Student: The target is a YdhG-like domain-containing protein from Cytophagia.

Target sequence: MEEELFNQVRDTIISKHPEVTEGTMMSSPGIQLKGKNFAFFYKRSLTVRLGRDFEPESEGIHKYELLNPFKTKPPLKDWFVISYEEAEKWPMLAEIALNQMRSSK

Starting nanobody sequence: EVQLVESGGGLVQAGGSLRLFCAASGFTVSKASMAWLRQAPGKRREWVADIFRSGFISYADSVKDRFTISRDNAKNTVSLQMNSLKPEDTAIYFCARWNYLALRKPYKVPGGGAYWGQGTQVTVSS

The two are predicted to dock like this:
Amino acid sequence: MEEELFNQVRDTIISKHPEVTEGTMMSSPGIQLKGKNFAFFYKRSLTVRLGRDFEPESEGIHKYELLNPFKTKPPLKDWFVISYEEAEKWPMLAEIALNQMRSSK
Amino acid sequence: EVQLVESGGGLVQAGGSLRLFCAASGFTVSKASMAWLRQAPGKRREWVADIFRSGFISYADSVKDRFTISRDNAKNTVSLQMNSLKPEDTAIYFCARWNYLALRKPYKVPGGGAYWGQGTQVTVSS
């Protein structure tokens, strides 16, 4: 159910944007722009690179956390793990992450 | 019953401008994710622009900086301002409502929206 929605979001954003492709990140299905991941399916969630300045609550998103791949370090500040409870927001968040990556050189 | 009616198409010379309108009935546009798509002769329908329920906007690369999507909540309409038009922009333009949560019937683009109108023709002459 969660992975099926992620796959639908991935396939949709790929069909909209020619340079967006499938990928992998941390052995999970991912979405890439020019070989760099901006989203992946992790912990049954949409995990997206929204940037340090993104404020999830301003978009009505309350069920999220920062991605922490470390055992003894603070989490990453620019990657967000977005719960399936926020599934309605997943397509928009993937587009935001894509825009962020396009804006950086 | 949900209906979408596009208007504002026509013949225009390259470099000109047009504004398309999409009148919606049966639902509130500000509570939906809306899109413009287009279909050129002999080609598949392609995505042009989105305006998400939250107000976030995304554009296809081919129209970015030339086209502007907007909505008017009081009139329950979505608009597409098209500037610096090129012959390659010649197409039938469709207004659509997206549905991303239909898991039993996966949403597909183009043509994956739950509803779209009959379209409005835009012809850009060189």

All structures and changes in binding here come from prediction, not measurement.

Would Y59L in the binder be considered an affinity-maturing change?

Tutor: No, predicted affinity stays flat. Tyr59, in CDR2, only grazes the target's His17, and leucine does the same, so the ring seems to contribute little. The starting design remains the current lead.

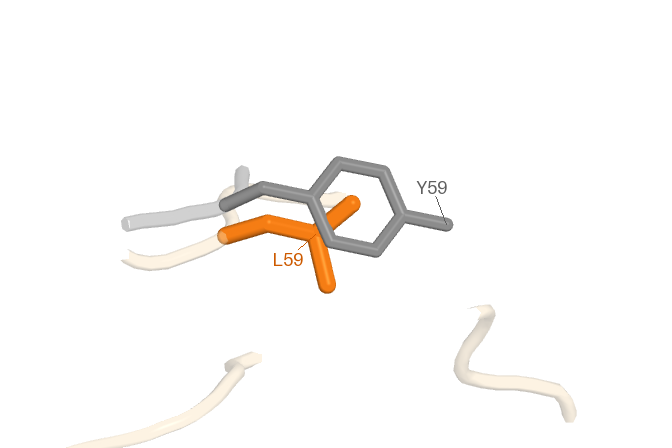
Y59L, with the old side chain in gray and the new one in orange; target residues, blue in close-ups, are too distant to be drawn here. These views use one predicted model apiece and draw its polar contacts as dashes; some don't hold up in repeat predictions, and the text doesn't count them.

Student: After Y107F, how well does this binder bind?

Tutor: Probably about as well as before, according to the prediction. Tyr107 in CDR3 brushes the target's Thr12, whereas phenylalanine, lacking the hydroxyl, rests against the target's Lys16. The new contact brings no clear benefit, and the mutation is not kept.

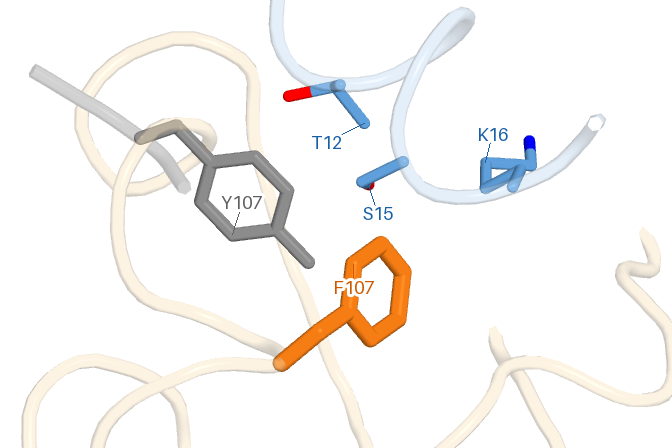
Y107F near target Thr12, Ser15 and Lys16, with the old binder laid onto the new pose.

Student: Is D50E/S54Y/F56Q/Y107R deleterious to binding of the target?

Tutor: Yes, it is predicted to be severely deleterious. In the current lead's CDR2, Asp50 forms a salt bridge with target Lys16, and Phe56 lies against target Met92, Glu95 and Ile96. Binder Ser54 and Tyr107 make only glancing contacts. The variant has no reliable bound arrangement and is dropped. Losing the ring at 56 may matter, but no single mutation can be blamed.

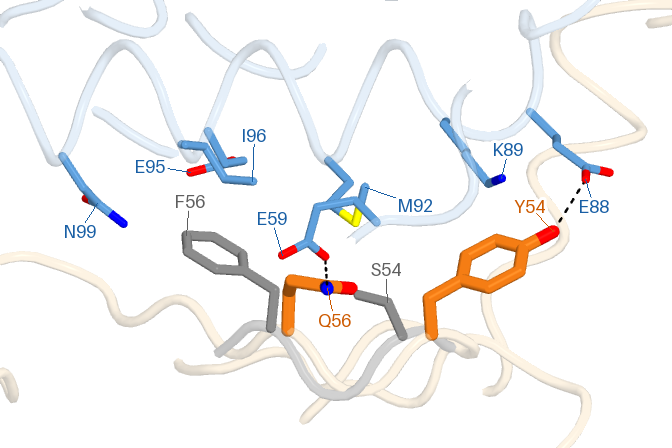
F56Q and S54Y, with target residues including Glu59, Met92, Glu95 and Ile96.

Student: Say we engineered L103K into the binder. Gain, loss, or no real change in binding?

Tutor: No real change is predicted. Leu103 in CDR3 just reaches the target's Gln8, and lysine finds no lasting partner. Binder Tyr100 picks up packing against target Leu5, Gln8 and Val9, but with no net advantage, so the current lead stands.

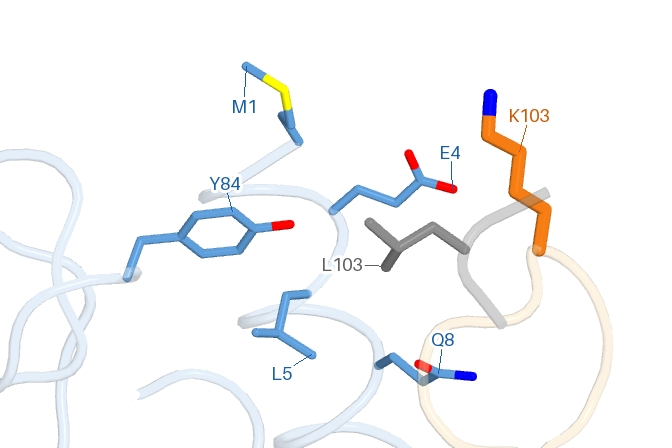
L103K, with target Met1, Glu4, Leu5, Gln8 and Tyr84.

Student: Does F56M hurt or help binding to the target?

Tutor: It hurts predicted binding. The binder's Phe56 covers Met92, Glu95 and Ile96 on a target helix, and with methionine the complex can no longer be modelled with confidence. Methionine is hydrophobic but flexible, which suggests that this patch needs the rigid, flat face of a ring. The mutation is rejected.

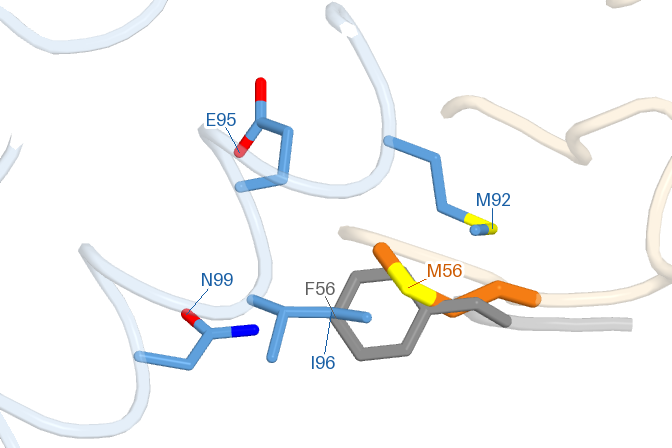
F56M beside target Met92, Glu95, Ile96 and Asn99.

Student: Would S54V count as an affinity-maturing change?

Tutor: No, it sharply erodes predicted affinity. Ser54 in CDR2 only skims the target's Glu59 and Met92, yet the valine variant has no dependable pose. Such light contacts do not explain so large a loss, though a branched side chain may suit the loop poorly. Serine stays.

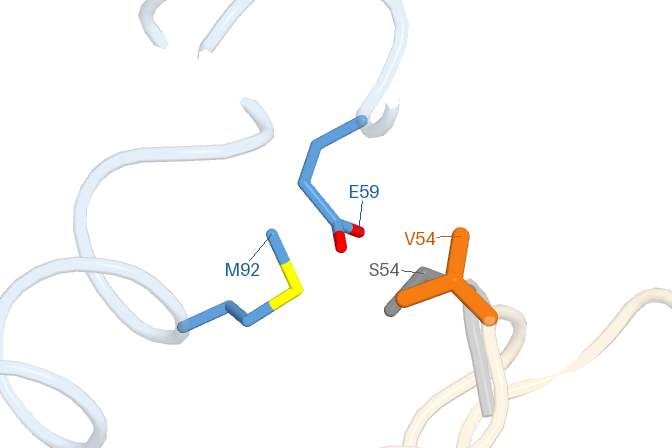
S54V near target Glu59 and Met92.

Student: After D50S/F56H/L103D/P106V, how well does the nanobody bind?

Tutor: It is expected to bind far less well than before. The variant gives up the Asp50 charge that pairs with target Lys16 and puts a smaller, more polar ring at 56. In CDR3 it also replaces Leu103 and Pro106, both in faint contact with target Gln8. No convincing complex emerges, the four effects cannot be separated, and the current lead is unchanged.

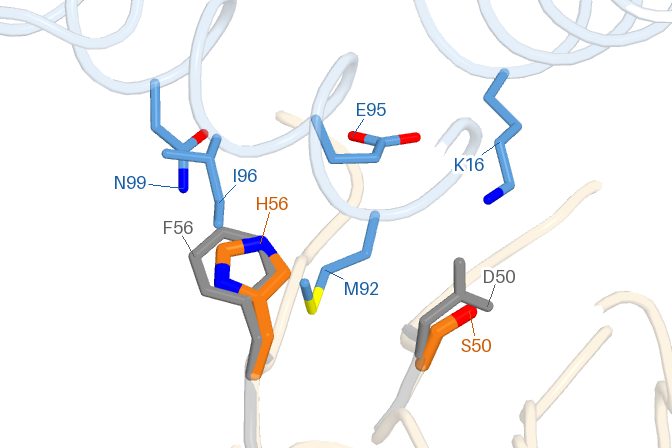
F56H and D50S laid onto the earlier design's pose, with target residues including Lys16, Met92, Glu95 and Ile96.

Student: Is F52P/F56R/Y59T/V109I deleterious to binding?

Tutor: Yes, strongly so in the prediction. The binder's Phe52 sits on target Pro91, Met92 and Glu95, next to the patch under Phe56, and this variant removes both rings. Binder Tyr59 hardly reaches the target, and Val109 has no stable contact. The lost rings are therefore the likelier cause, although the variant's pose is too uncertain to tell. It is set aside.

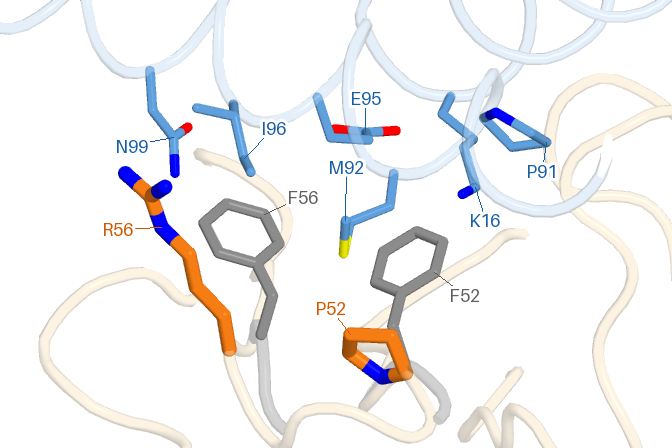
F56R and F52P laid onto the earlier design's pose, with target residues including Pro91, Met92, Glu95 and Ile96.

Student: Suppose we put L101F into the binder. Gain, loss, or no real change?

Tutor: A predicted gain. Leu101 in CDR3 leans on the target's Leu5, and phenylalanine keeps that contact while the neighbouring binder Tyr100 gains packing against target Gln8. The larger hydrophobic side chain may seat the loop more snugly on this helix. This variant becomes the current lead.

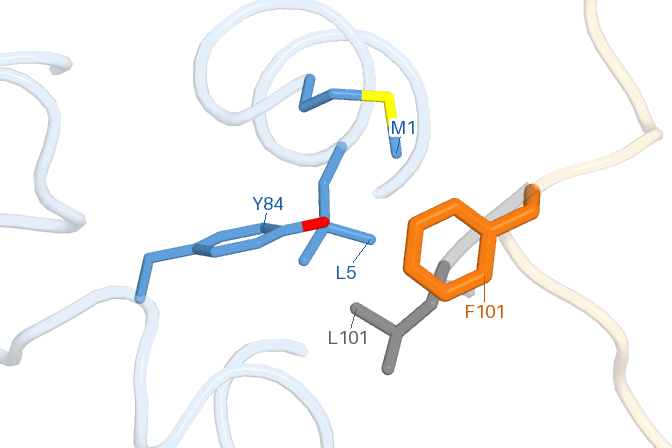
L101F near target Met1, Leu5 and Tyr84, with the old binder laid onto the new pose.

Student: Say whether adding F52Y hurts or helps.

Tutor: It hurts, by the prediction. The CDR2 ring still meets target Pro91 and Met92, and tyrosine adds a hydrogen bond to target Lys16, but the packing against target Glu95 goes. Since Lys16 already pairs with binder Asp50, the extra bond may not repay the lost packing and the cost of taking a hydroxyl out of water. Phe52 stays.

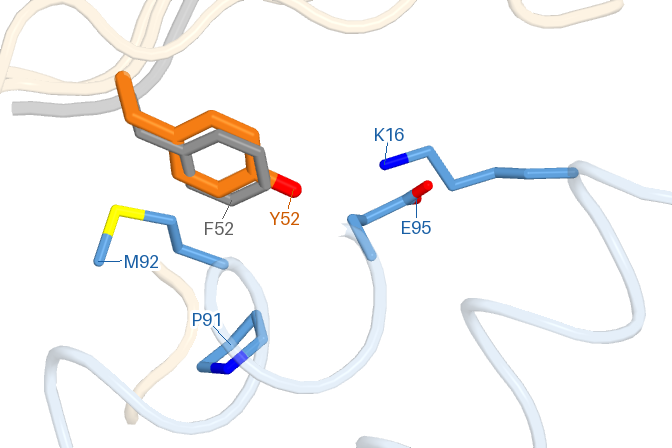
F52Y among target Lys16, Pro91, Met92 and Glu95.

Student: Would F56L be considered affinity-maturing?

Tutor: No, it erodes computed affinity. Leucine still reaches target Met92 and Ile96 but misses Glu95, and the binder shifts. Its framework Trp47 trades target His17 for packing and a hydrogen bond with Thr12, and its Ser58 gains a hydrogen bond to target Lys16. Meanwhile its Tyr100 loses target Thr12 and Pro91. As with methionine, hydrophobicity alone seems insufficient at 56, and the current lead holds.

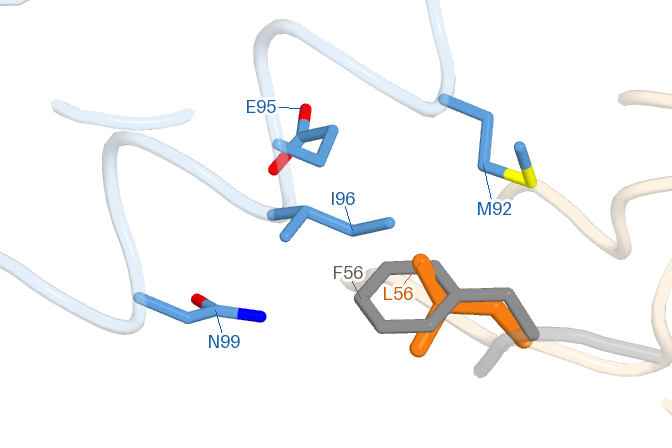
F56L beside target Met92, Glu95, Ile96 and Asn99.

Student: With Y100F, how well does this binder bind?

Tutor: Much less well than before, the prediction says. In the current lead, Tyr100 of CDR3 nestles against target Gln8, Val9, Thr12 and Pro91, spanning two helical stretches. Phenylalanine keeps only Pro91, and the binder moves, its Ser54 gaining a hydrogen bond to target Glu59. Only a hydroxyl is removed, so it presumably helps position the ring, although no hydrogen-bond partner for it is evident. Tyr100 is retained.

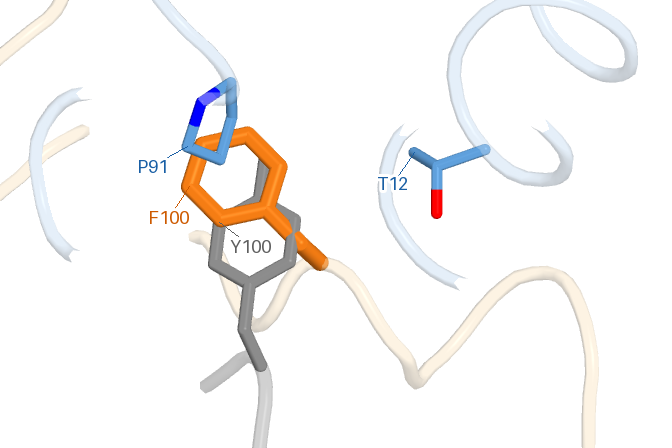
Y100F near target Thr12 and Pro91, with the old binder laid onto the new pose.

Student: Is D50M/F52I/S54R/Y100A deleterious?

Tutor: Yes, highly deleterious to modelled binding. It strips the binder of the Asp50 salt bridge to target Lys16 and of the Phe52 and Tyr100 rings that both meet target Pro91, while putting a long cation in place of little Ser54. The variant cannot be placed reliably on the target. Any of these mutations could contribute, and none is carried forward.

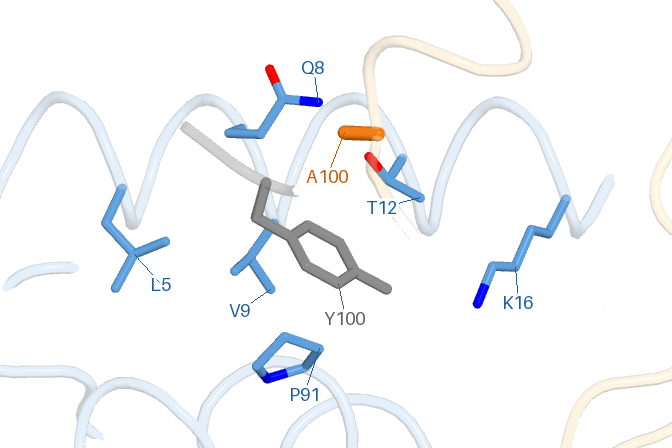
Y100A laid onto the earlier design's pose, with target residues including Gln8, Val9, Thr12 and Pro91.

Student: Say we engineered in F56K. Gain, loss, or no real change?

Tutor: A large predicted loss. One might imagine lysine pairing with the target's Glu95, but no trustworthy pose is found. Phe56 also covers the target's nonpolar Met92 and Ile96, for which a flexible, charged chain is probably a poor partner. The current lead stays.

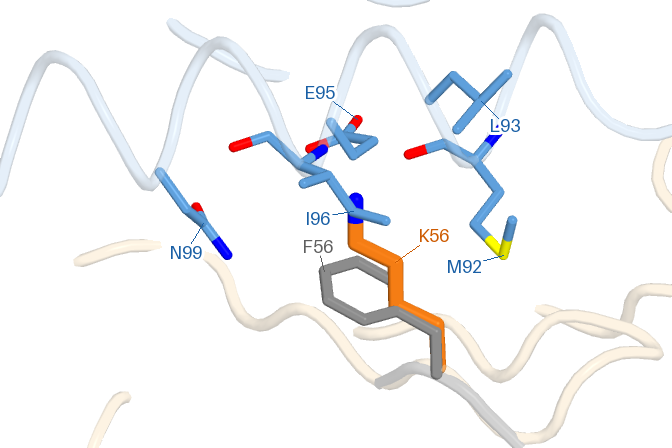
F56K laid onto the earlier design's pose, with target residues including Met92, Glu95 and Ile96.

Student: Does S54D hurt or help?

Tutor: It is predicted to hurt. Where serine lightly touches target Glu59 and Met92, aspartate presses on Met92 and forms a salt bridge with target Lys89. Those added contacts do not account for the loss. Repulsion from Glu59 or the cost of partly burying a charge might outweigh them, and the valine result suggests that this site has little tolerance for anything larger than serine. The mutation is discarded.

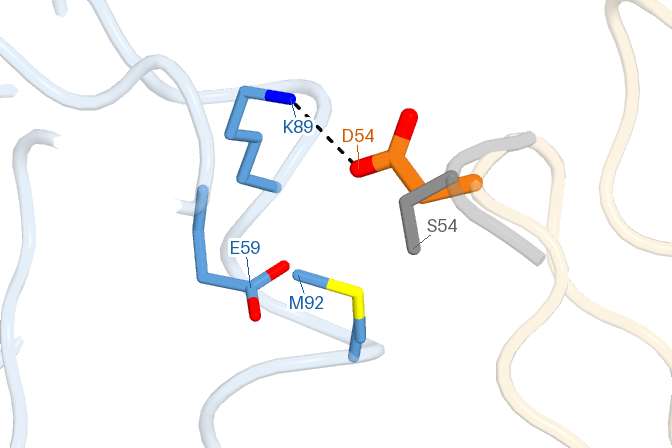
S54D with target Glu59, Lys89 and Met92.

Student: Would F56Y be considered an affinity-maturing change?

Tutor: Yes, it matures predicted affinity by a wide margin. Tyrosine keeps the ring against target Met92, Glu95 and Ile96, and in CDR3 the binder's Lys108 gains contact with target Asp11. The hydroxyl may suit the polar rim of the patch, but it shows no new hydrogen bond, so the contacts leave the size of the gain unexplained. The current lead now carries F56Y/L101F.

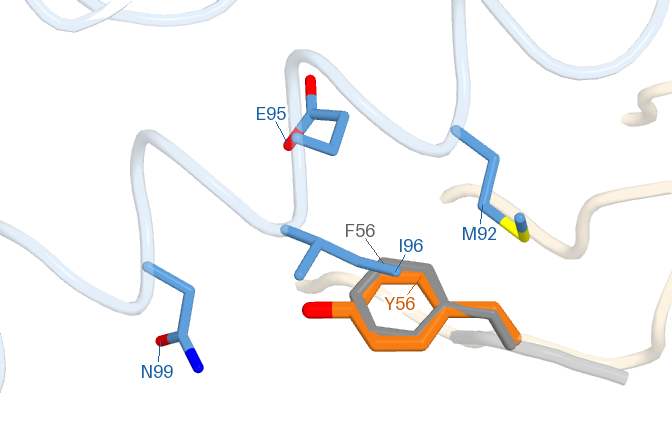
F56Y beside target Met92, Glu95, Ile96 and Asn99.

Student: After V109P/G112P/G113A/A114E, how well does this binder bind?

Tutor: Probably better than before, going by the prediction. All four mutations lie in CDR3. Pro112 settles against target Gln8 and Thr12, where glycine has no lasting contact. Pro109 grazes target Ser15 just as valine does, Ala113 loses glycine's faint touch on Gln8, and position 114 still has no steady partner.

Elsewhere, binder Phe101 reaches target Glu88, and framework Asp61 recovers the salt bridge to target Arg102 seen in the starting design. Binder Tyr107 forms a hydrogen bond to the backbone of target Asp11, while binder Lys108 loses its contact there. Adding prolines and removing glycines may stiffen the loop in a useful shape, but no one mutation can take the credit. All four join the current lead.

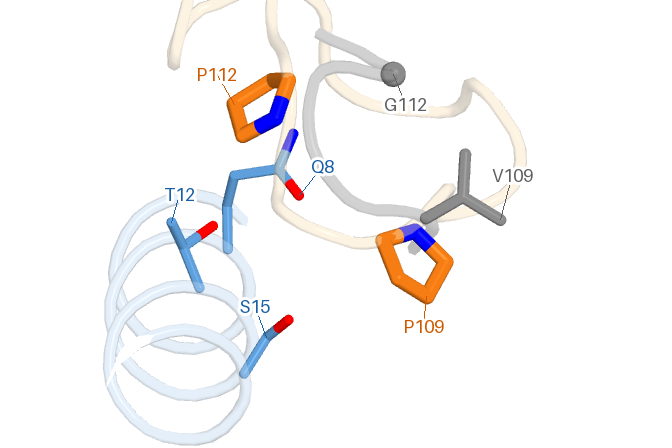
G112P and V109P near target Gln8, Thr12 and Ser15, with the old binder laid onto the new pose.

Student: Which design is best overall?

Tutor: The one carrying F56Y/L101F/V109P/G112P/G113A/A114E. It is predicted to bind far better than the starting nanobody, and its interface is modelled with confidence.

Final sequence: EVQLVESGGGLVQAGGSLRLFCAASGFTVSKASMAWLRQAPGKRREWVADIFRSGYISYADSVKDRFTISRDNAKNTVSLQMNSLKPEDTAIYFCARWNYFALRKPYKPPGPAEYWGQGTQVTVSS

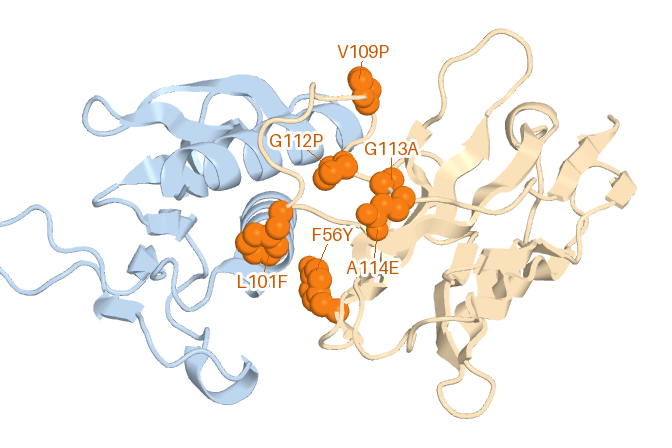
The whole final complex, with the target in pale blue, the binder in pale orange and side chains that differ from the start as orange spheres.

Student: So what does this target want from a binder?

Tutor: The predictions favor aromatic rings over two helical surfaces. On the target's Pro91, Met92, Glu95 and Ile96, they prefer phenylalanine at binder position 52 and tyrosine at 56. On the target's Leu5, Gln8, Val9 and Thr12, they prefer tyrosine at binder position 100 and phenylalanine at 101, joined by Trp98, Leu103, Tyr107 and Pro112 in a possibly stiffer CDR3.

Around these, the modelled interface pairs binder Asp50 with target Lys16, binder Ser58 with target Glu95, and binder Asp61 with target Arg102, while binder Trp47 rests on target Lys16 and His17. No variant tests those contacts individually.

The predictions argue against aliphatic or charged side chains at binder position 56, and against replacing the small Ser54 with valine or aspartate, even when a new salt bridge appears. They also favor choosing between phenylalanine and tyrosine site by site: the hydroxyl is preferred at 56 and 100, makes little difference at 107 in the starting design, and is best avoided at 52.